# Refining an antibody against a barstar domain protein

The target is a barstar (barnase inhibitor) domain-containing protein from Pseudomonadota. Its binding site is mostly helical, with an adjoining loop, and combines acidic side chains, exposed aromatic rings and a few basic residues.

Target sequence: MNRFSVDGKALGDWAKFHDYFAGEFGFPGYYGRNMDAWNDCMSDYCYEHGIVSLRIDDAGALKERNPEIFAALVECSAFINWRATKEGGDPLIVLSYWA

The binder is an antibody Fv, starting from these heavy and light chains: VH: QVQLVQSGAEVKKPGASVKVSCKASGYTSTYASINWVRQAPGQGLEWMGDINPDDGYTQYDKKFQGRVTMTRDTSISTAYMELSRLRSDDTAVYYCARKDYLGIFRSRKDVWGQGTTVTVSS VL: DIQMTQSPSFLSASVGDRVTITCRASQGIHYKLAWYQQKPEKAPKRLIYAADFLDSGVPSRFSGSGSGTEFTLTISSLQPEDFATYYCQQYSYGLSTFGQGTKLEIK

Folding the sequences together gives this model.
């Protein structure tokens, strides 16, 4: 299991959100900086490196600052897991936060 | 409730440029990209590129690289597509489109503009 | 670049028929495939995304299947309003390509 943590304030705008994930997870240079591309790149990372555990510190601050980013992160992580398990595999992303 | 309203039809000469606007009205999620798709008469759909409305990041299909510029003005919720050095085979209907994200357990809804006819004739 | 090839290019069928349209990607795209319906002089309408998720308001006679490189759109019982052109679209990694289209004519 690959463990990551990020300060929720560091994800508070879309440019920072995409910079963090592209940098931390080594997304390819053609990363499209949208949530469809995020799902592809995060799924690829997990299939190559194993399950990702991501803790969001101060998630309440993120939720207050940009509720759309918080919702997108939660919903897209769940979609990746739902798709993976529908095909008979294991969940790929463990998202944890206090909000 | 989300609508995308595009600018009106254009007639241009070869070598000119055209700039098509796409204004969003109604409440929308901000993390979906604005896509530009064209369709020449009697032909199929052709993806041109997209723009992320939050940070202005763009991607273009290789066919249009160097001729297309996509921009946005967040203050008026409007995206733009400019195509330069027009040729007769750029005659097409140009659409803008975006996903209206409704959540993971409901289908995402796509929203299309009405299309803008661009005619390039000598 | 990912190429999308649809087959057939034309399809003629009767009301009530089961219709199948296929789309093949030149390389793996996982599930990043959408299906569109377009009627003359109208903007396209998305029917299916993520290979098999039906868009809101789309009749249940439409279904999608496939993953990787081979994908199928099925209409289980063809209706007169289903006369249209159908496109697949791949959207892997933030880039996109449409298939060339399949024109469905009702006999």
């Amino acid at each position: 299991m690959n463990r990551f943590s990020v300060d929720g304030k560091a994800l508070g705008d879309w440019a920072k959100f995409h910079d963090y994930f592209a940098g931390e997870f080594g997304f390819p240079g053609y990363y499209g900086r949208n949530m469809d591309a995020w799902n592809d790149c995060m799924s690829d990372y997990c299939y190559e490196h194993g399950i990702v555990s991501l803790r969001i510190d101060d998630a309440g601050a993120l939720k207050e600052r940009n509720p759309e980013i918080f919702a997108a992160l939660v919903e897209c992580s769940a979609f990746i897991n739902w798709r993976a398990t529908k095909e008979g595999g294991d969940p790929l992303i463990v998202l944890s936060y206090w909000a | 409730q989300v609508q995308l309203v595009q600018s009106g039809a254009e007639v241009k000469k070869p070598g000119a440029s055209v700039k098509v606007s796409c204004k969003a009205s109604g409440y929308t999620s901000t993390y979906a990209s604005i896509n530009w798709v064209r369709q020449a008469p009697g032909q199929g759909l052709e993806w041109m590129g997209d723009i992320n409305p939050d940070d202005g990041y763009t991607q273009y299909d290789k066919k249009f690289q160097g001729r297309v510029t996509m921009t946005r003005d967040t203050s008026i919720s409007t995206a733009y597509m400019e195509l330069s050095r027009l040729r007769s085979d750029d005659t097409a209907v140009y659409y803008c489109a975006r996903k209206d994200y409704l959540g993971i357990f409901r289908s995402r809804k796509d929203v299309w503009g009405q299309g803008t006819t661009v005619t390039v004739s000598s | 670049d990912i190429q999308m090839t649809q087959s057939p290019s034309f399809l003629s069928a009767s009301v009530g028929d089961r219709v199948t349209i296929t789309c093949r990607a030149s390389q793996g795209i996982h599930y990043k495939l959408a299906w569109y319906q377009q009627k003359p002089e109208k903007a396209p309408k998305r029917l299916i995304y993520a290979a098999d998720f039906l868009d809101s308001g789309v009749p249940s006679r439409f279904s999608g299947s496939g993953s990787g490189t081979e994908f199928t759109l099925t209409i289980s019982s063809l209706q007169p309003e289903d006369f249209a052109t159908y496109y697949c679209q791949q959207y892997s990694y933030g880039l996109s390509t449409f298939g060339q289209g399949t024109k469905l004519e009702i006999k």

Residues are numbered sequentially along each chain, not by an antibody scheme. All structures, and all verdicts on how a change affects binding, are computed rather than measured.

At the start, the heavy chain's binding loops (CDRs) meet target Trp14, Arg33 and Asp36, among others. The light chain covers target Asp40 and Asp44, along with the helix bearing Phe79, Trp82 and Arg83. Each trial makes one change to the baseline, the best design so far.

## 1. Heavy T28I

Heavy Thr28, in CDR-H1, has no steady contact with the target. Replacing it with isoleucine leaves predicted affinity about the same, so the baseline stays. The isoleucine only grazes target Glu68, which probably offers a hydrophobic group little to gain.

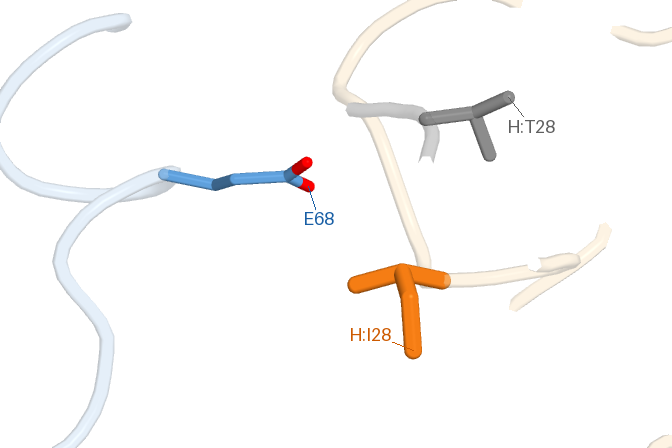
Heavy T28I near target Glu68, with the old binder laid onto the new pose, the old side chain gray, the new one orange and the target blue. The close-ups each come from a single predicted structure, whose polar contacts are dashed; some don't hold up in repeat predictions, and the text doesn't count them.

## 2. Heavy Q59D

Heavy Gln59, in CDR-H2, rests against Gly32 in the target's loop. Aspartate here is predicted to weaken binding greatly and is not kept. The variant cannot be placed confidently on the target, so its contacts are unknown. A shorter, negative side chain may be a poor match for this largely acidic site.

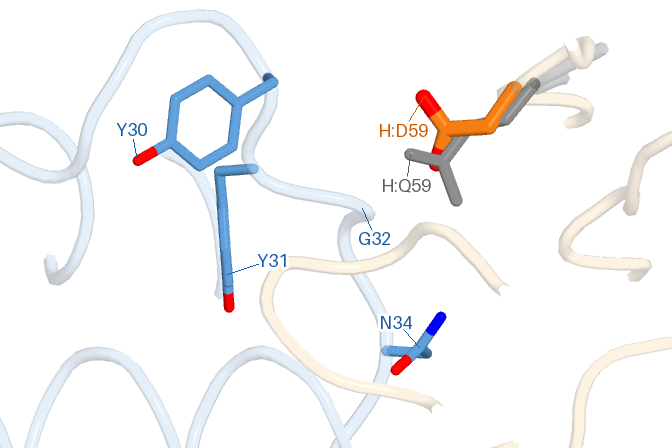
Heavy Q59D with target Tyr30, Tyr31, Gly32 and Asn34.

## 3. Light D52S

Light Asp52, in CDR-L2, forms salt bridges with target Arg83 and Lys86. With serine in its place, predicted affinity falls sharply, and aspartate stays. No reliable pose emerges, but a neutral serine cannot form those bridges, which suggests that the charge pairing matters.

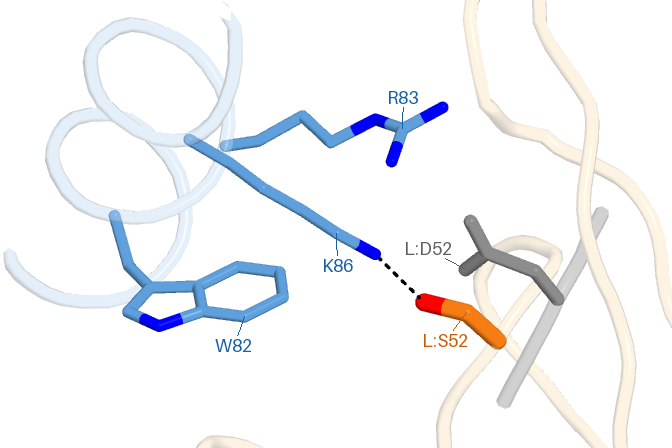
Light D52S with target Trp82, Arg83 and Lys86.

## 4. Light K32Q

Light Lys32, in CDR-L1, hydrogen-bonds to the backbone of target Asp36 and lies against target Asp40, forming a salt bridge. The glutamine variant is predicted to bind more tightly and becomes the baseline.

Glutamine keeps the backbone bond and the packing, and trades the salt bridge for a hydrogen bond. Light His30 gains contacts with target Asp40 and Asp44, and heavy Leu102 with target Phe79. A neutral amide may satisfy the same partners while costing less to strip of water than a charged amine.

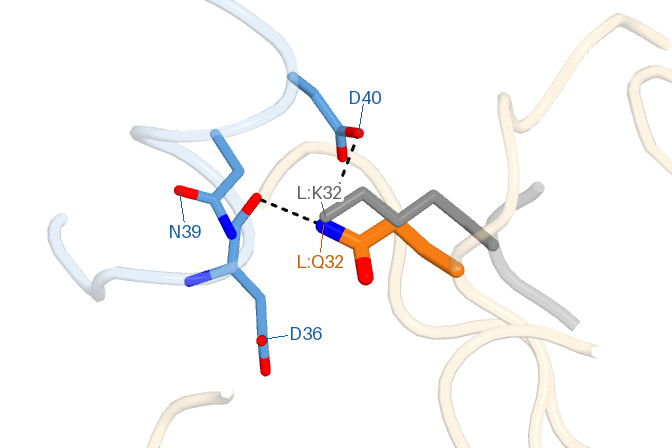
Light K32Q with target Asp36, Asn39 and Asp40.

## 5. Heavy Y101H

In the baseline, heavy Tyr101 of CDR-H3 sits against target Met35 and Ala72. Histidine is expected to hurt considerably and is set aside. The smaller ring instead contacts target Asp36 and hydrogen-bonds to it. That bond probably fails to repay the lost hydrophobic packing.

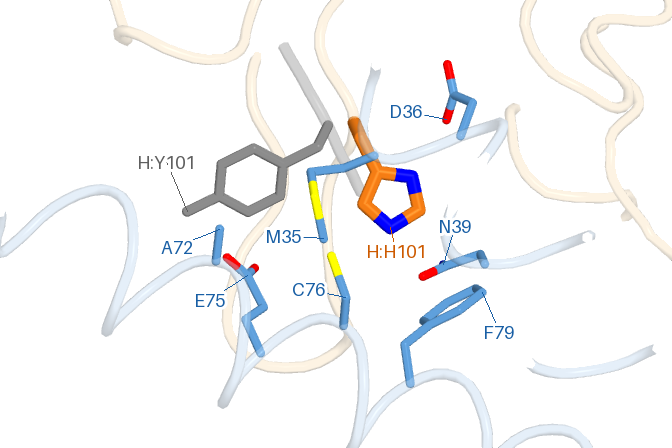
Heavy Y101H with target residues including Met35, Asp36 and Ala72.

## 6. Heavy Y27I

Heavy Tyr27, in CDR-H1, hydrogen-bonds to target Glu68. Changing it to isoleucine makes little difference to predicted binding, and tyrosine stays. Isoleucine has no lasting target contact, so the original bond appears to contribute little.

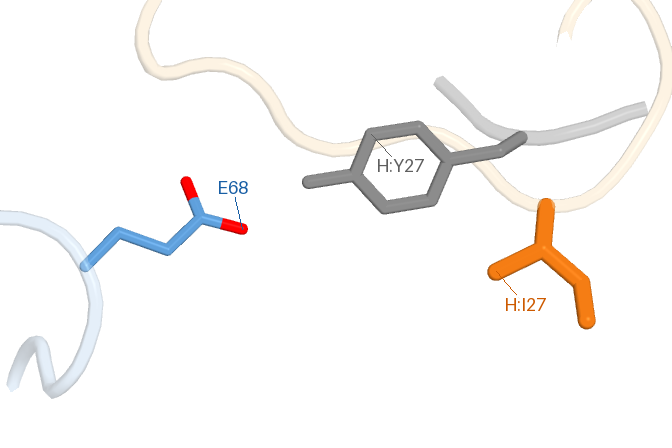
Heavy Y27I with target Glu68.

## 7. Heavy D55L

Heavy Asp55, in CDR-H2, makes a salt bridge with target Arg33. The leucine variant is predicted to bind much more weakly and is dropped. Leucine settles against target Trp14 and Ala15, while elsewhere heavy Ser29 loses a hydrogen bond to target Glu68. The new nonpolar contact seems a poor substitute for the charge pair.

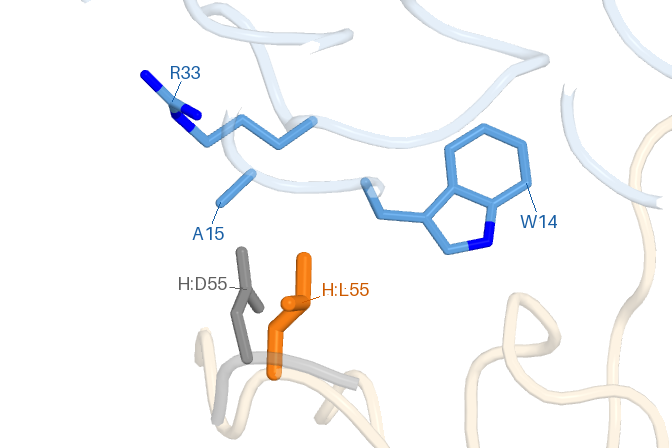
Heavy D55L with target Trp14, Ala15 and Arg33.

## 8. Light G94I

Light Gly94, in CDR-L3, lightly brushes target Gly32, Asn34 and Ala37. With isoleucine here, the design is far inferior by the score, so glycine remains. The new side chain meets target Tyr30, and heavy Leu102 loses contact with target Phe79. A branched residue may crowd the target's loop or restrict a backbone shape that glycine allows.

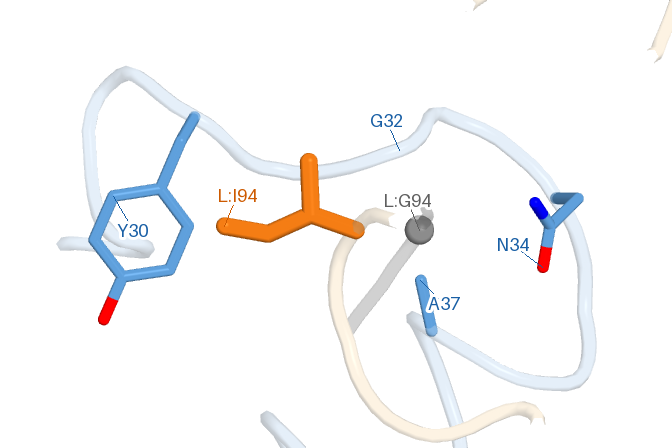
Light G94I with target Tyr30, Gly32, Asn34 and Ala37.

## 9. Light Q32Y

Light Gln32 hydrogen-bonds to the backbone of target Asp36 and the side chain of target Asp40. When it becomes tyrosine, predicted affinity falls steeply, and glutamine is retained. Tyrosine lies against target Asn39 and Asp40 and bonds to their backbones. The rigid ring is probably the wrong shape to reproduce glutamine's bonds.

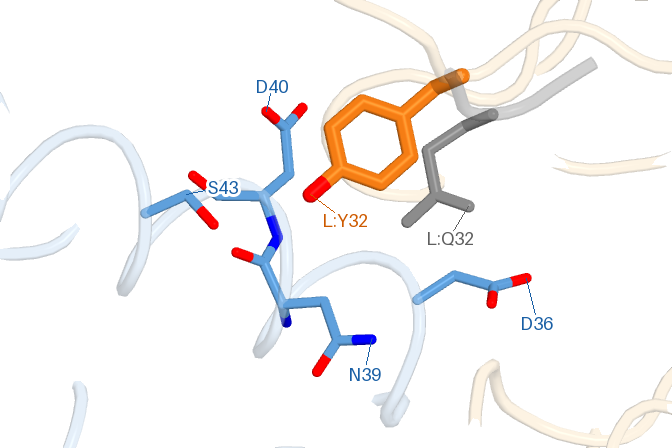
Light Q32Y with target Asp36, Asn39, Asp40 and Ser43.

## 10. Heavy L102V

Heavy Leu102, in CDR-H3, leans on target Phe79. Valine is predicted to bind about equally well and is not adopted. It keeps that contact, and heavy Ile104 gains one with target Glu75. Either aliphatic side chain seems adequate.

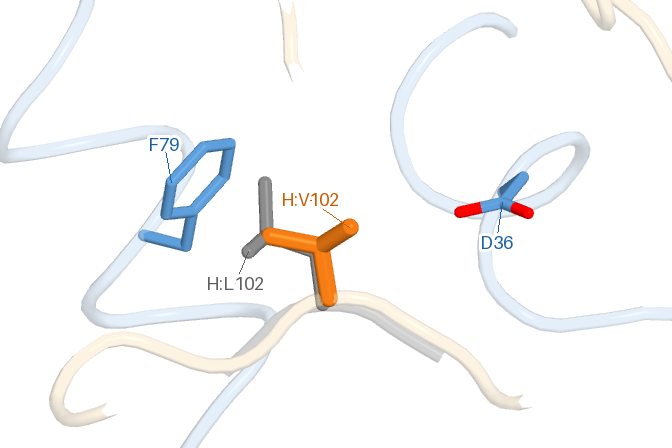
Heavy L102V with target Asp36 and Phe79.

## 11. Heavy Y31I

Heavy Tyr31, in CDR-H1, touches target Trp14 and Glu68 in the baseline. Isoleucine is expected neither to help nor to hurt, so the baseline holds. It fits against target Trp14 and Met35, suggesting that nonpolar contact here does not require a ring.

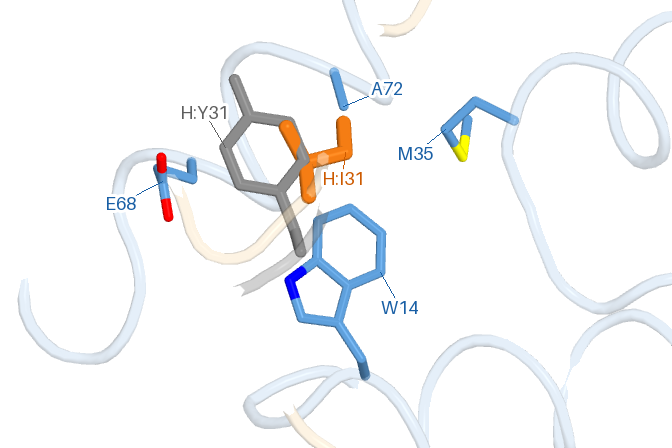
Heavy Y31I with target Trp14, Met35, Glu68 and Ala72.

## 12. Heavy L102Y

Heavy Leu102, still against target Phe79, now becomes tyrosine. The change is predicted to weaken binding and is discarded. Tyrosine makes only glancing contact with target Asp36, Asn39 and Phe79. Since valine is tolerated, the likely problem is fitting a larger, more polar side chain.

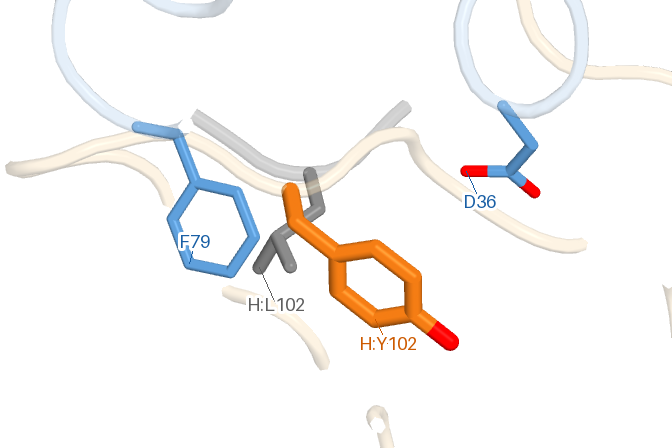
Heavy L102Y with target Asp36 and Phe79.

## 13. Light Y31R

Light Tyr31, in CDR-L1, lies against target Phe79 and Arg83. The arginine variant is inferior by the score and is not carried forward. Arginine forms a salt bridge with target Glu87, but leaves Phe79 and runs alongside target Arg83 and Lys86. Repulsion from Lys86 and the lost aromatic contact plausibly outweigh the new bridge.

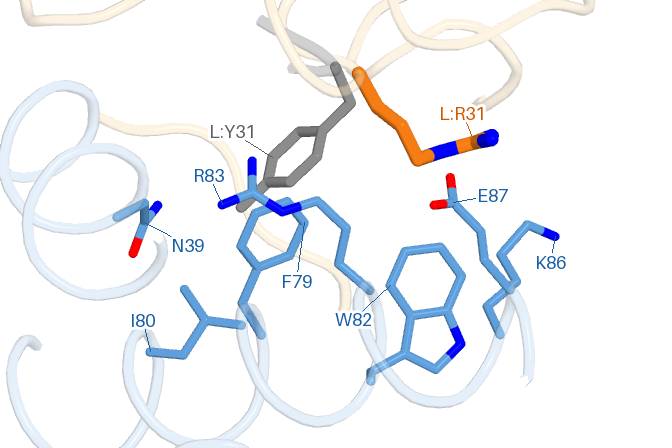
Light Y31R with target residues including Phe79, Arg83, Lys86 and Glu87.

## 14. Light Q32F

Light Gln32, hydrogen-bonded to target Asp36 and Asp40, is changed to phenylalanine. This design is predicted to bind far more weakly, so glutamine stays. The ring contacts target Asn39 and Asp40 but supplies neither bond. Together with the tyrosine result, this suggests that the position needs a slender, flexible polar side chain.

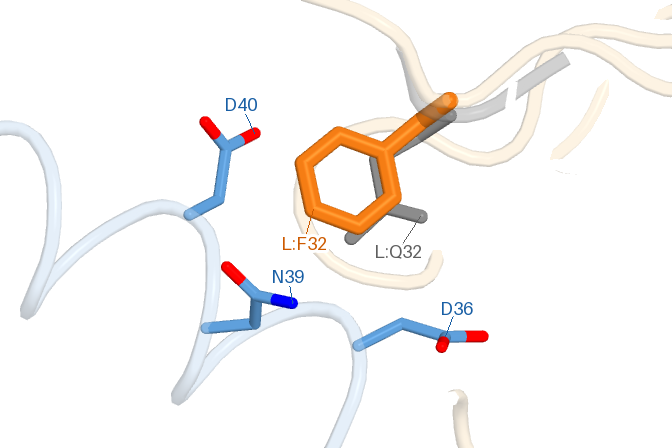
Light Q32F with target Asp36, Asn39 and Asp40.

## 15. Heavy D110E

Heavy Asp110, in CDR-H3, makes no steady target contact. With glutamate in its place, predicted affinity rises sharply, and this design becomes the baseline.

Glutamate has no steady target contact either, but other heavy residues shift. Heavy Tyr101 gains contact with target Asp36, heavy Leu102 moves from target Phe79 to Ala72, and heavy Ile104 leaves target Trp82. The backbone of heavy Tyr31 bonds to target Glu68, while heavy Ser29 loses its bond there. The longer side chain may reposition CDR-H3, although the contacts do not establish why the gain is so large.

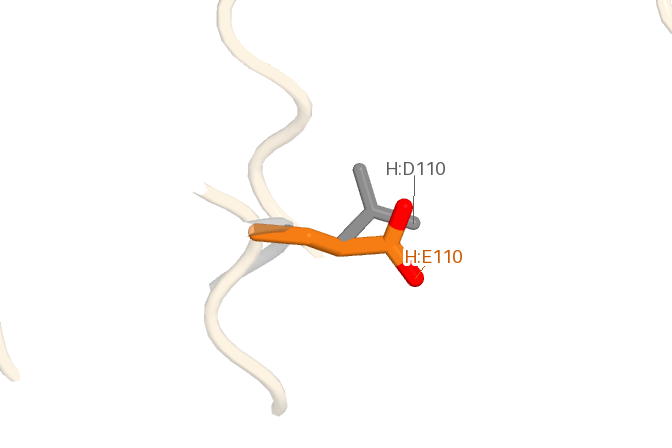
Heavy D110E, with no target residue close enough to be drawn.

## 16. Light Y91R

Light Tyr91, in CDR-L3, rests on target Asp36. Arginine here is expected to hurt greatly, and tyrosine is kept. Arginine forms a salt bridge with Asp36, but heavy Tyr31 loses its contacts with target His18, Met35 and Glu68. Heavy Lys99 and Arg108 already pair with Asp36 in the baseline, so another positive charge may crowd them and disturb the fit.

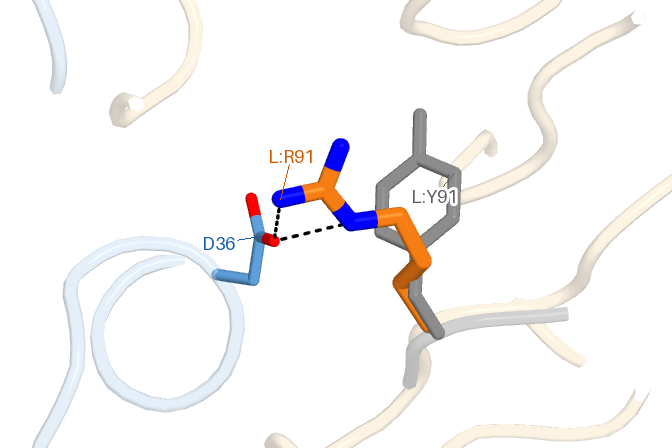
Light Y91R with target Asp36.

## The resulting design

The best design carries light K32Q and heavy D110E. It is predicted to bind much more tightly than the start, and its interface is modelled with confidence.

Final sequences: VH: QVQLVQSGAEVKKPGASVKVSCKASGYTSTYASINWVRQAPGQGLEWMGDINPDDGYTQYDKKFQGRVTMTRDTSISTAYMELSRLRSDDTAVYYCARKDYLGIFRSRKEVWGQGTTVTVSS VL: DIQMTQSPSFLSASVGDRVTITCRASQGIHYQLAWYQQKPEKAPKRLIYAADFLDSGVPSRFSGSGSGTEFTLTISSLQPEDFATYYCQQYSYGLSTFGQGTKLEIK

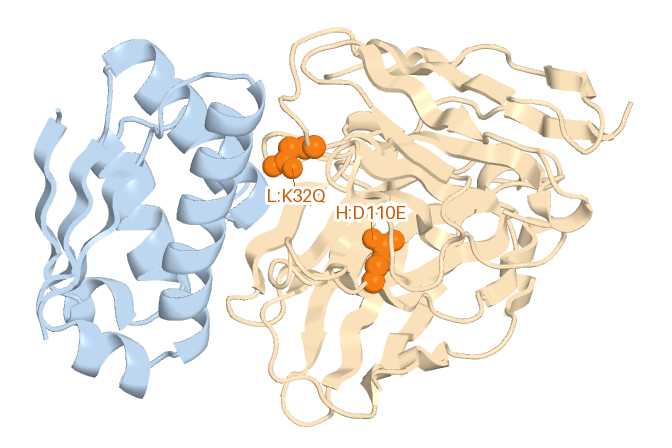
The whole final complex, with the target pale blue, the binder pale orange and the side chains from light K32Q and heavy D110E as orange spheres.

## What this target wants from a binder

At the target's acidic patch, the predictions favor a mix of charged and neutral partners. Heavy Lys99 and Arg108 pair with target Asp36 while light Tyr91 covers it, and light His30, Gln32, Ser92 and Tyr93 supply hydrogen bonds around target Asp40 and Asp44. At light position 32, glutamine is preferred to lysine and strongly preferred to either ring tried.

The target's basic residues appear to want carboxylates: light Asp52 for target Arg83 and Lys86, and heavy Asp55, which pairs with target Arg33 in earlier models though not in the final one. Target Phe79 and Trp82 take hydrophobic partners, among them heavy Ile104, heavy Phe105 and light Phe53. The predictions also favor tyrosine at heavy 101 and light 31, leucine or valine at heavy 102, and glutamate at heavy 110, which seems to act indirectly. Heavy positions 27, 28 and 31 each accept isoleucine without benefit.

The predictions argue against bulk at light 94, aspartate at heavy 59, and arginine in place of light Tyr31 or Tyr91. On this target, a new salt bridge or hydrogen bond is not enough to raise predicted affinity when it displaces a well-placed ring.